# Side-chain edits to a minibinder against a Raineyella YCII-related domain-containing protein

Target sequence: MPQYLLSVHHGDEDAMGQGAPAEQILADVAAFNNALLADDRMVFAGGLLPASEARVVDATGPKVEMRRGTFLPGALQLGGFWVVRAADATEALELAERASAACRLAVEVRPFQEES

Starting binder sequence: DSIAKSFLDMLLDYLPDDKDKELKKIKSILRKLLAKKEVTREDMEQLKRLLQEKFYKYKREAKEKGDEESKEIYKKFMFLYASMSFFFMFYYNR

Modelled complex:
Amino acid sequence: MPQYLLSVHHGDEDAMGQGAPAEQILADVAAFNNALLADDRMVFAGGLLPASEARVVDATGPKVEMRRGTFLPGALQLGGFWVVRAADATEALELAERASAACRLAVEVRPFQEES
Amino acid sequence: DSIAKSFLDMLLDYLPDDKDKELKKIKSILRKLLAKKEVTREDMEQLKRLLQEKFYKYKREAKEKGDEESKEIYKKFMFLYASMSFFFMFYYNR
Repeated sequence: MPQYLLSVHHGDEDAMGQGAPAEQILADVAAFNNALLADDRMVFAGGLLPASEARVVDATGPKVEMRRGTFLPGALQLGGFWVVRAADATEALELAERASAACRLAVEVRPFQEES
Repeated sequence: DSIAKSFLDMLLDYLPDDKDKELKKIKSILRKLLAKKEVTREDMEQLKRLLQEKFYKYKREAKEKGDEESKEIYKKFMFLYASMSFFFMFYYNR
């Protein structure tokens, strides 16, 4: 079954949780996660530590270079994700709608390669 | 009644009987959250670490054994880990 990355991006504390209690968001995300598991659709999921803990490592030159921060600059940075099984892109978008409603964040949907 | 309280109650019921110290610690921290007691940053970091360790342990066991019991334990810890990971995302970004 094809797999899709459903990812959420957020900024600093003011970009998330505005207008909704965090406890309600957590309950809705847990209900969504349980539904994915019940249908055997969750491959993996997780939340990341703050973007300020990111490092970029580049070994493409004669020396390995490392810097603090995320690869792309911007106010919104990857904060969490699901890897889900879905029959096709239409179903993946339906799952993403439910994920977005649960977490109150826009969800980016990207298909994985090498579906067999 | 708080939806978060229902969520925490569900997580506690979802956990298997705690036969080891790590599961007891996980349940202890979750009970603090349910009772609305102050949970330290160290407690939250320990909860995340313990859940992650148990998740990968049971993922490996389900793959090795392949029986329905080991798969059900793995699904329980995938649910716990995934749900708590989003909680940690909100917690650390506040």

The site on the YCII-related protein combined a helical face, including Leu26, Ala30, Asn33 and Leu37, with strands bearing Val8, His10, Phe44, Trp82 and several glycines. The 94-residue binder initially met it mainly through helix 4, with additional contacts from helices 1 and 3. All structures and outcomes here were computational predictions, untested by experiment. Each design was made by editing the current lead, the best binder up to that point.

## Design 1

Changing phenylalanine 7 to valine and phenylalanine 87 to leucine seemed to leave predicted affinity about where it was. Binder Phe7 had touched target Ala27 and Ala30, and binder Phe87 had rested on target Leu26. The variant could not be placed reliably, so its contacts were unknown, and neither edit was kept.

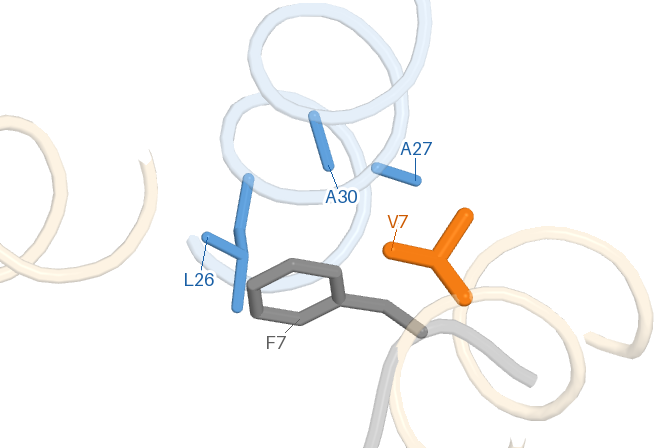
Phenylalanine 7 (gray) to valine (orange), with target Leu26, Ala27 and Ala30 (blue). Throughout, dashed lines are the polar contacts of just the one model drawn; some don't hold up in repeat predictions, and the text doesn't count them.

## Design 2

The phenylalanine 79 to leucine variant was modelled as roughly equivalent to the current lead. The smaller helix 4 side chain retained target Asn33 and Asn34 but lost Ala30 and Leu37. New contacts elsewhere, including binder Leu8 against target Ala30, may have compensated. The starting design remained the lead.

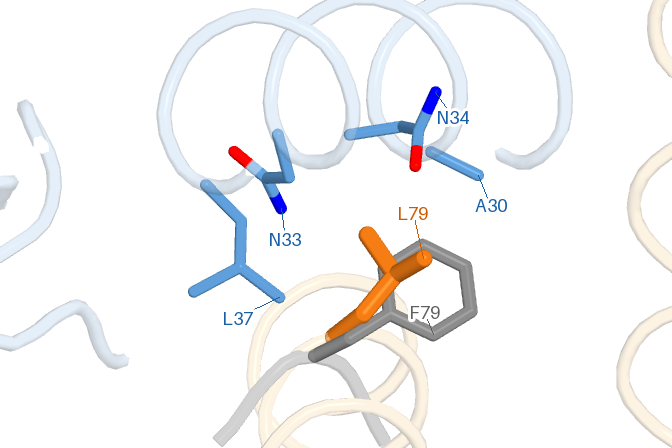
Phenylalanine 79 to leucine, with target Ala30, Asn33, Asn34 and Leu37.

## Design 3

Next to the current lead, the alanine 4 to threonine variant was predicted to bind about equally well. Either side chain at this helix 1 position lay against target Glu23, and the added hydroxyl made no hydrogen bond to the target. The edit was dropped.

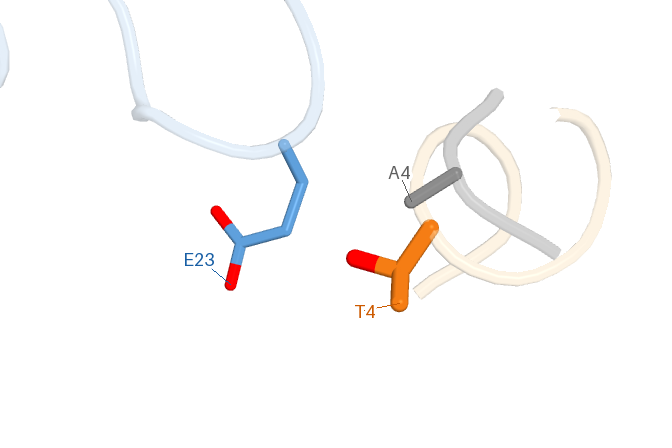
Alanine 4 to threonine, beside target Glu23.

## Design 4

Changing methionine 78 to leucine and tyrosine 91 to phenylalanine, both in helix 4, left predicted affinity far higher. Binder Met78 had touched only target Met42, whereas leucine also reached Leu37 and Phe44, suggesting that a branched side chain fitted this hydrophobic patch more closely. Binder Tyr91 had lacked a stable partner, but phenylalanine, without the polar hydroxyl, met target Met16. Binder Tyr92 meanwhile lost target Leu49 and Pro50. Both edits were carried forward, their separate contributions unresolved.

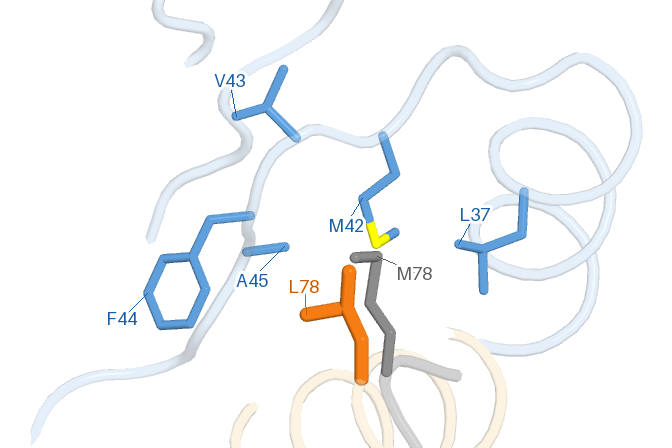
Methionine 78 to leucine, with target Leu37, Met42 and Phe44.

## Design 5

The serine 85 to arginine variant behaved in the prediction as a severely compromised binder and was discarded. In the current lead, Ser85 of helix 4 sat against target Gly46 and Gly47, hydrogen bonding to the latter's backbone. So close an approach probably left no room for arginine, although the variant gave no dependable pose to confirm this.

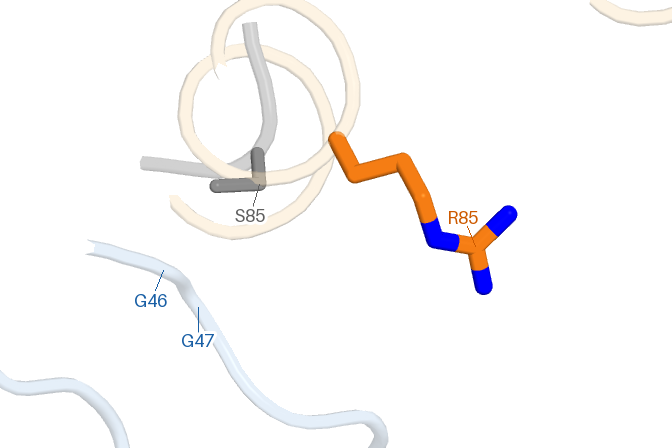
Serine 85 to arginine, with target Gly46 and Gly47.

## Design 6

Next to the current lead, the serine 83 to threonine variant was predicted to bind far better. Threonine preserved the hydrogen bond from helix 4 to target Asn33 and added packing against target Ala30, plausibly through its extra methyl group. In helix 1, binder Met10 gained target Ala27, and binder Tyr14 gained target Ala30 and a hydrogen bond to the Ala31 backbone, while binder Phe7 left Ala30. This design became the lead.

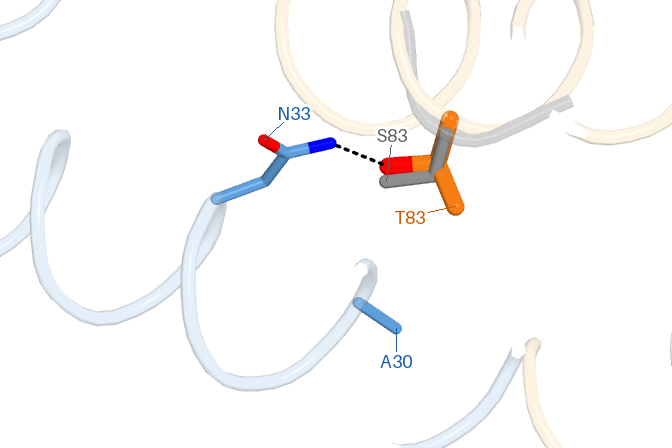
Serine 83 to threonine, with target Ala30 and Asn33.

## Design 7

Changing phenylalanine 86 to leucine appeared to leave computed affinity far lower. In helix 4, the ring had contacted target Val29, Ala45, Gly46, Gly47 and Trp82. Leucine lost Ala45 and Gly47 and gained target Gly80, perhaps covering the strands less well than a flat ring. Phenylalanine was retained.

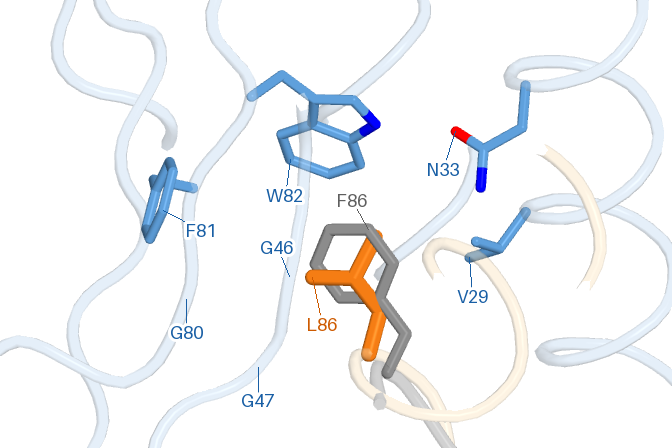
Phenylalanine 86 to leucine, with target Val29, Gly46, Gly47, Gly80 and Trp82.

## Design 8

The leucine 15 to isoleucine variant was modelled as a much poorer binder and was set aside. Neither residue, in the loop after helix 1, touched the target consistently, so direct contacts did not explain the result. Branching nearer the backbone may have shifted that helix, since binder Ile3 lost target Ala22 and Leu26, and binder Met10 lost target Ala27.

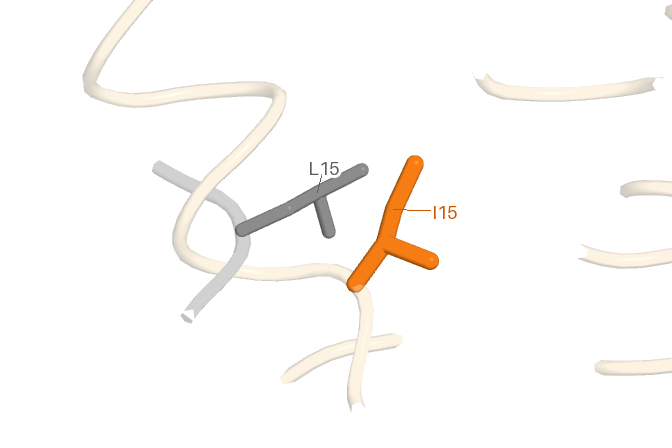
Leucine 15 to isoleucine, with the earlier binder superimposed on the new pose.

## Design 9

Compared with the current lead, the methionine 89 to phenylalanine variant was expected to bind better. From helix 4, methionine had touched target Val8, His10, Gly47 and Gly79. Phenylalanine gave up Gly47 but added target His9, Gly80 and Leu105, and its backbone hydrogen bonded to His10. The glycines, lacking side chains, probably left space that a broad ring could fill. The edit was carried forward.

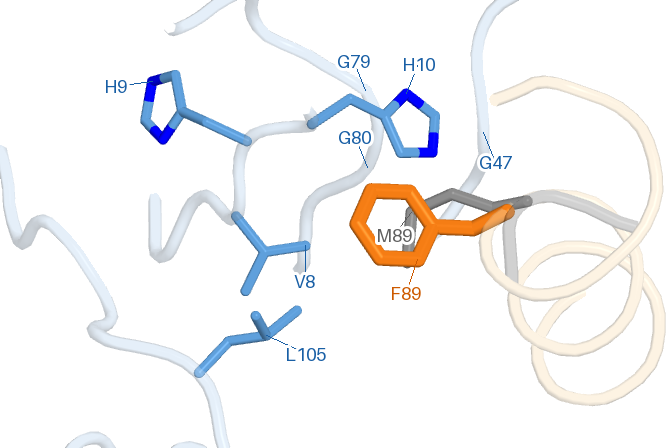
Methionine 89 to phenylalanine, with target Val8, His9, His10, Gly79, Gly80 and Leu105.

## Design 10

Changing phenylalanine 86 to tryptophan and phenylalanine 87 to tyrosine left predicted affinity lower. Binder Phe86 now lay against target Val29, Phe81 and Trp82, and tryptophan added Val8 and Gly80. Either ring at binder position 87 touched target Leu26. Binder Phe89 lost target His9, possibly through crowding, but neither edit could be blamed alone. Both were dropped.

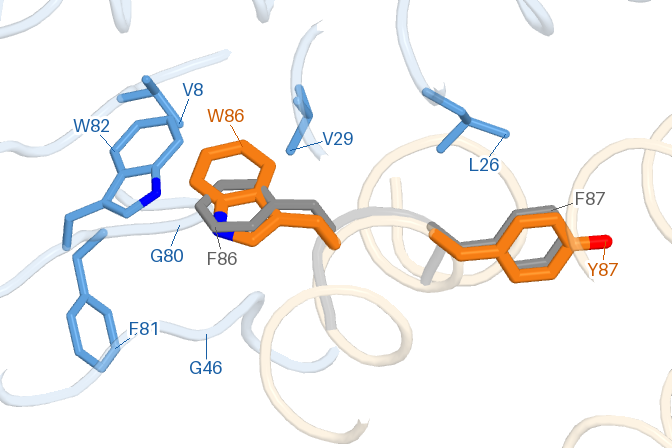
Phenylalanine 86 to tryptophan and phenylalanine 87 to tyrosine, with target Val8, Leu26, Val29, Phe81 and Trp82.

## Design 11

The variant combining phenylalanine 7 to tryptophan with phenylalanine 87 to leucine was computed to be a far weaker binder. Binder position 87 kept target Leu26, but position 7 moved from Leu26 to target Ala30, and binder Ile3 lost target Ala22, Glu23 and Leu26. The larger ring may have displaced the start of helix 1, though its effect was not isolated. The lead was unchanged.

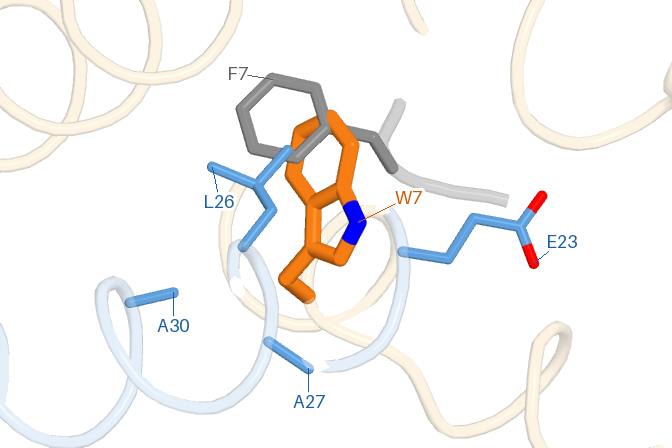
Phenylalanine 7 to tryptophan, with the earlier binder superimposed on the new pose beside target Glu23, Leu26, Ala27 and Ala30.

## Design 12

Next to the current lead, the tyrosine 14 to leucine variant was predicted to bind far worse. Tyrosine had reached from helix 1 to target Ala30 and Asn34 and hydrogen bonded to the Ala31 backbone. Leucine kept only Ala30, suggesting that the ring's reach and hydroxyl helped anchor the helix. Tyrosine stayed.

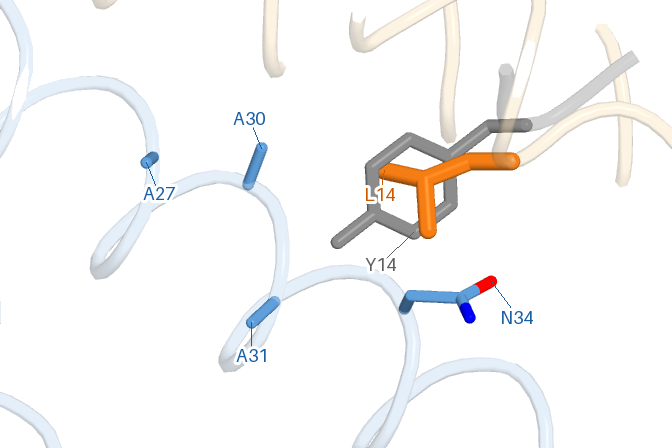
Tyrosine 14 to leucine, with target Ala27, Ala30, Ala31 and Asn34.

## Design 13

Changing phenylalanine 86 to tyrosine seemed to leave modelled affinity much lower. The ring kept target Val29 but exchanged Phe81 and Trp82 for Cys103, while binder Met10 lost target Leu26 and Ala27. Burying a hydroxyl without a partner is costly, which may explain why this largely nonpolar pocket favored phenylalanine. The edit was rejected.

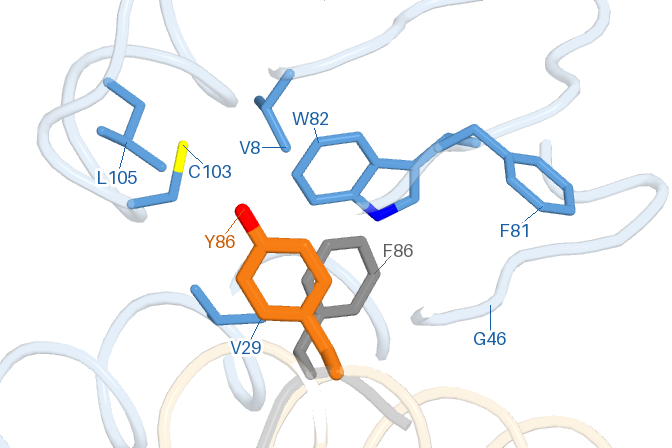
Phenylalanine 86 to tyrosine, with target Val29, Phe81, Trp82 and Cys103.

## Design 14

The phenylalanine 7 to leucine variant behaved in the prediction as a heavily compromised binder and was not kept. Leucine still touched target Leu26, but binder Ile3 lost target Ala22 and Glu23, and binder Met10 lost Leu26. Phenylalanine may have set the position of helix 1 in this lead. Valine had shown no such cost in Design 1, but alongside another edit and before that helix gained its further contacts.

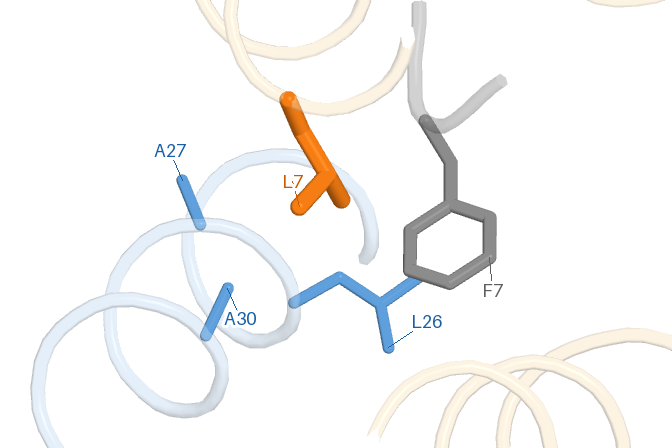
Phenylalanine 7 to leucine, with the earlier binder superimposed on the new pose beside target Leu26, Ala27 and Ala30.

## Design 15

Against the current lead, the asparagine 93 to leucine variant was expected to bind worse. In the binder's terminal loop, asparagine had hydrogen bonded to the backbone of target Leu48 and, through its own backbone, to target His10. Leucine preserved the packing against target Leu49 and Pro50 but lost both bonds, suggesting that packing alone could not replace the amide. Asparagine was retained.

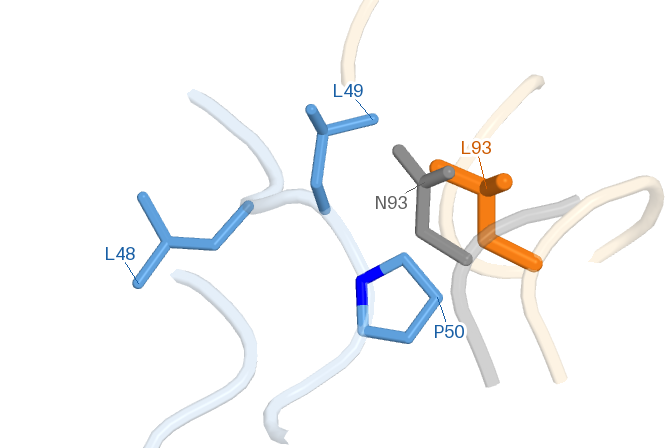
Asparagine 93 to leucine, with target Leu48, Leu49 and Pro50.

## Design 16

Changing phenylalanine 86 to tryptophan and arginine 94 to tyrosine left predicted affinity lower. The binder's terminal arginine had only grazed target His10 and Pro50, whereas tyrosine lay against His10 and hydrogen bonded to it. Tryptophan again added target Val8 and Gly80, but binder Ile3, Lys75 and Ala82 lost target Leu26, Leu37 and Met42, respectively. The resemblance to Design 10 suggested excess bulk at position 86, although tryptophan was never tried alone. Neither edit was kept.

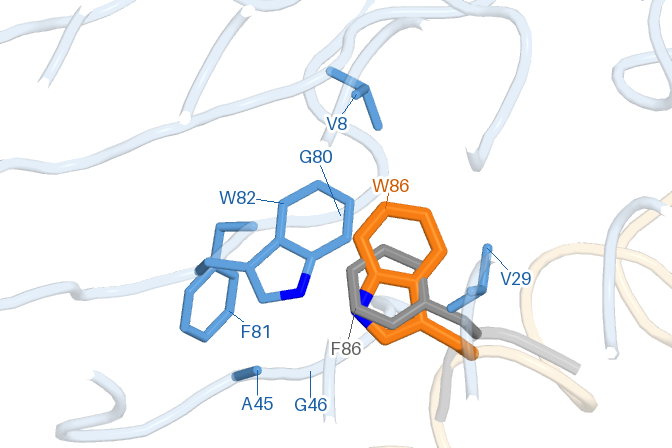
Phenylalanine 86 to tryptophan, with target Val8, Val29, Gly80, Phe81 and Trp82.

## The final binder and the target's preferences

Design 9 was the best overall, with a confidently modelled interface and far better predicted binding than the start. It carried methionine 78 to leucine, serine 83 to threonine, methionine 89 to phenylalanine and tyrosine 91 to phenylalanine.

Final binder sequence: DSIAKSFLDMLLDYLPDDKDKELKKIKSILRKLLAKKEVTREDMEQLKRLLQEKFYKYKREAKEKGDEESKEIYKKFLFLYATMSFFFFFFYNR

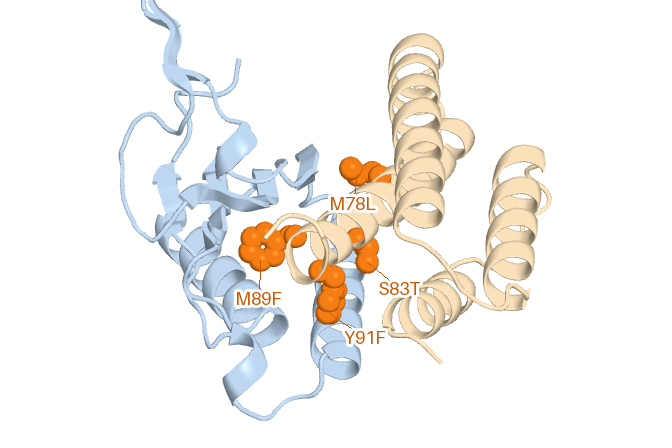
The final complex, with the target pale blue, the binder pale orange and the side chains that differ from the start as orange spheres.

The predictions favored closely fitted nonpolar side chains along binder helix 4: Phe86 against target Val29, Phe81 and Trp82, and Phe89 over target Val8, His10, Gly79 and Gly80. Binder Leu78 and Phe91 were favored as a pair, the former on target Leu37, Met42 and Phe44, the latter ultimately on target Ala22 and Leu26. In and after binder helix 1, they favored aromatic Phe7 and Tyr14, with leucine at position 15.

Polar side chains were favored where they had partners: binder Thr83 with target Asn33, and binder Tyr14 and Asn93 with the backbones of target Ala31 and Leu48. The predictions argued against removing those two backbone bonds, putting bulky arginine in place of small Ser85 beside the target's glycines, or replacing binder Phe7 or Phe86 with leucine. At position 86 they also disfavored a hydroxyl and probably a larger ring, even one that touched more of the target.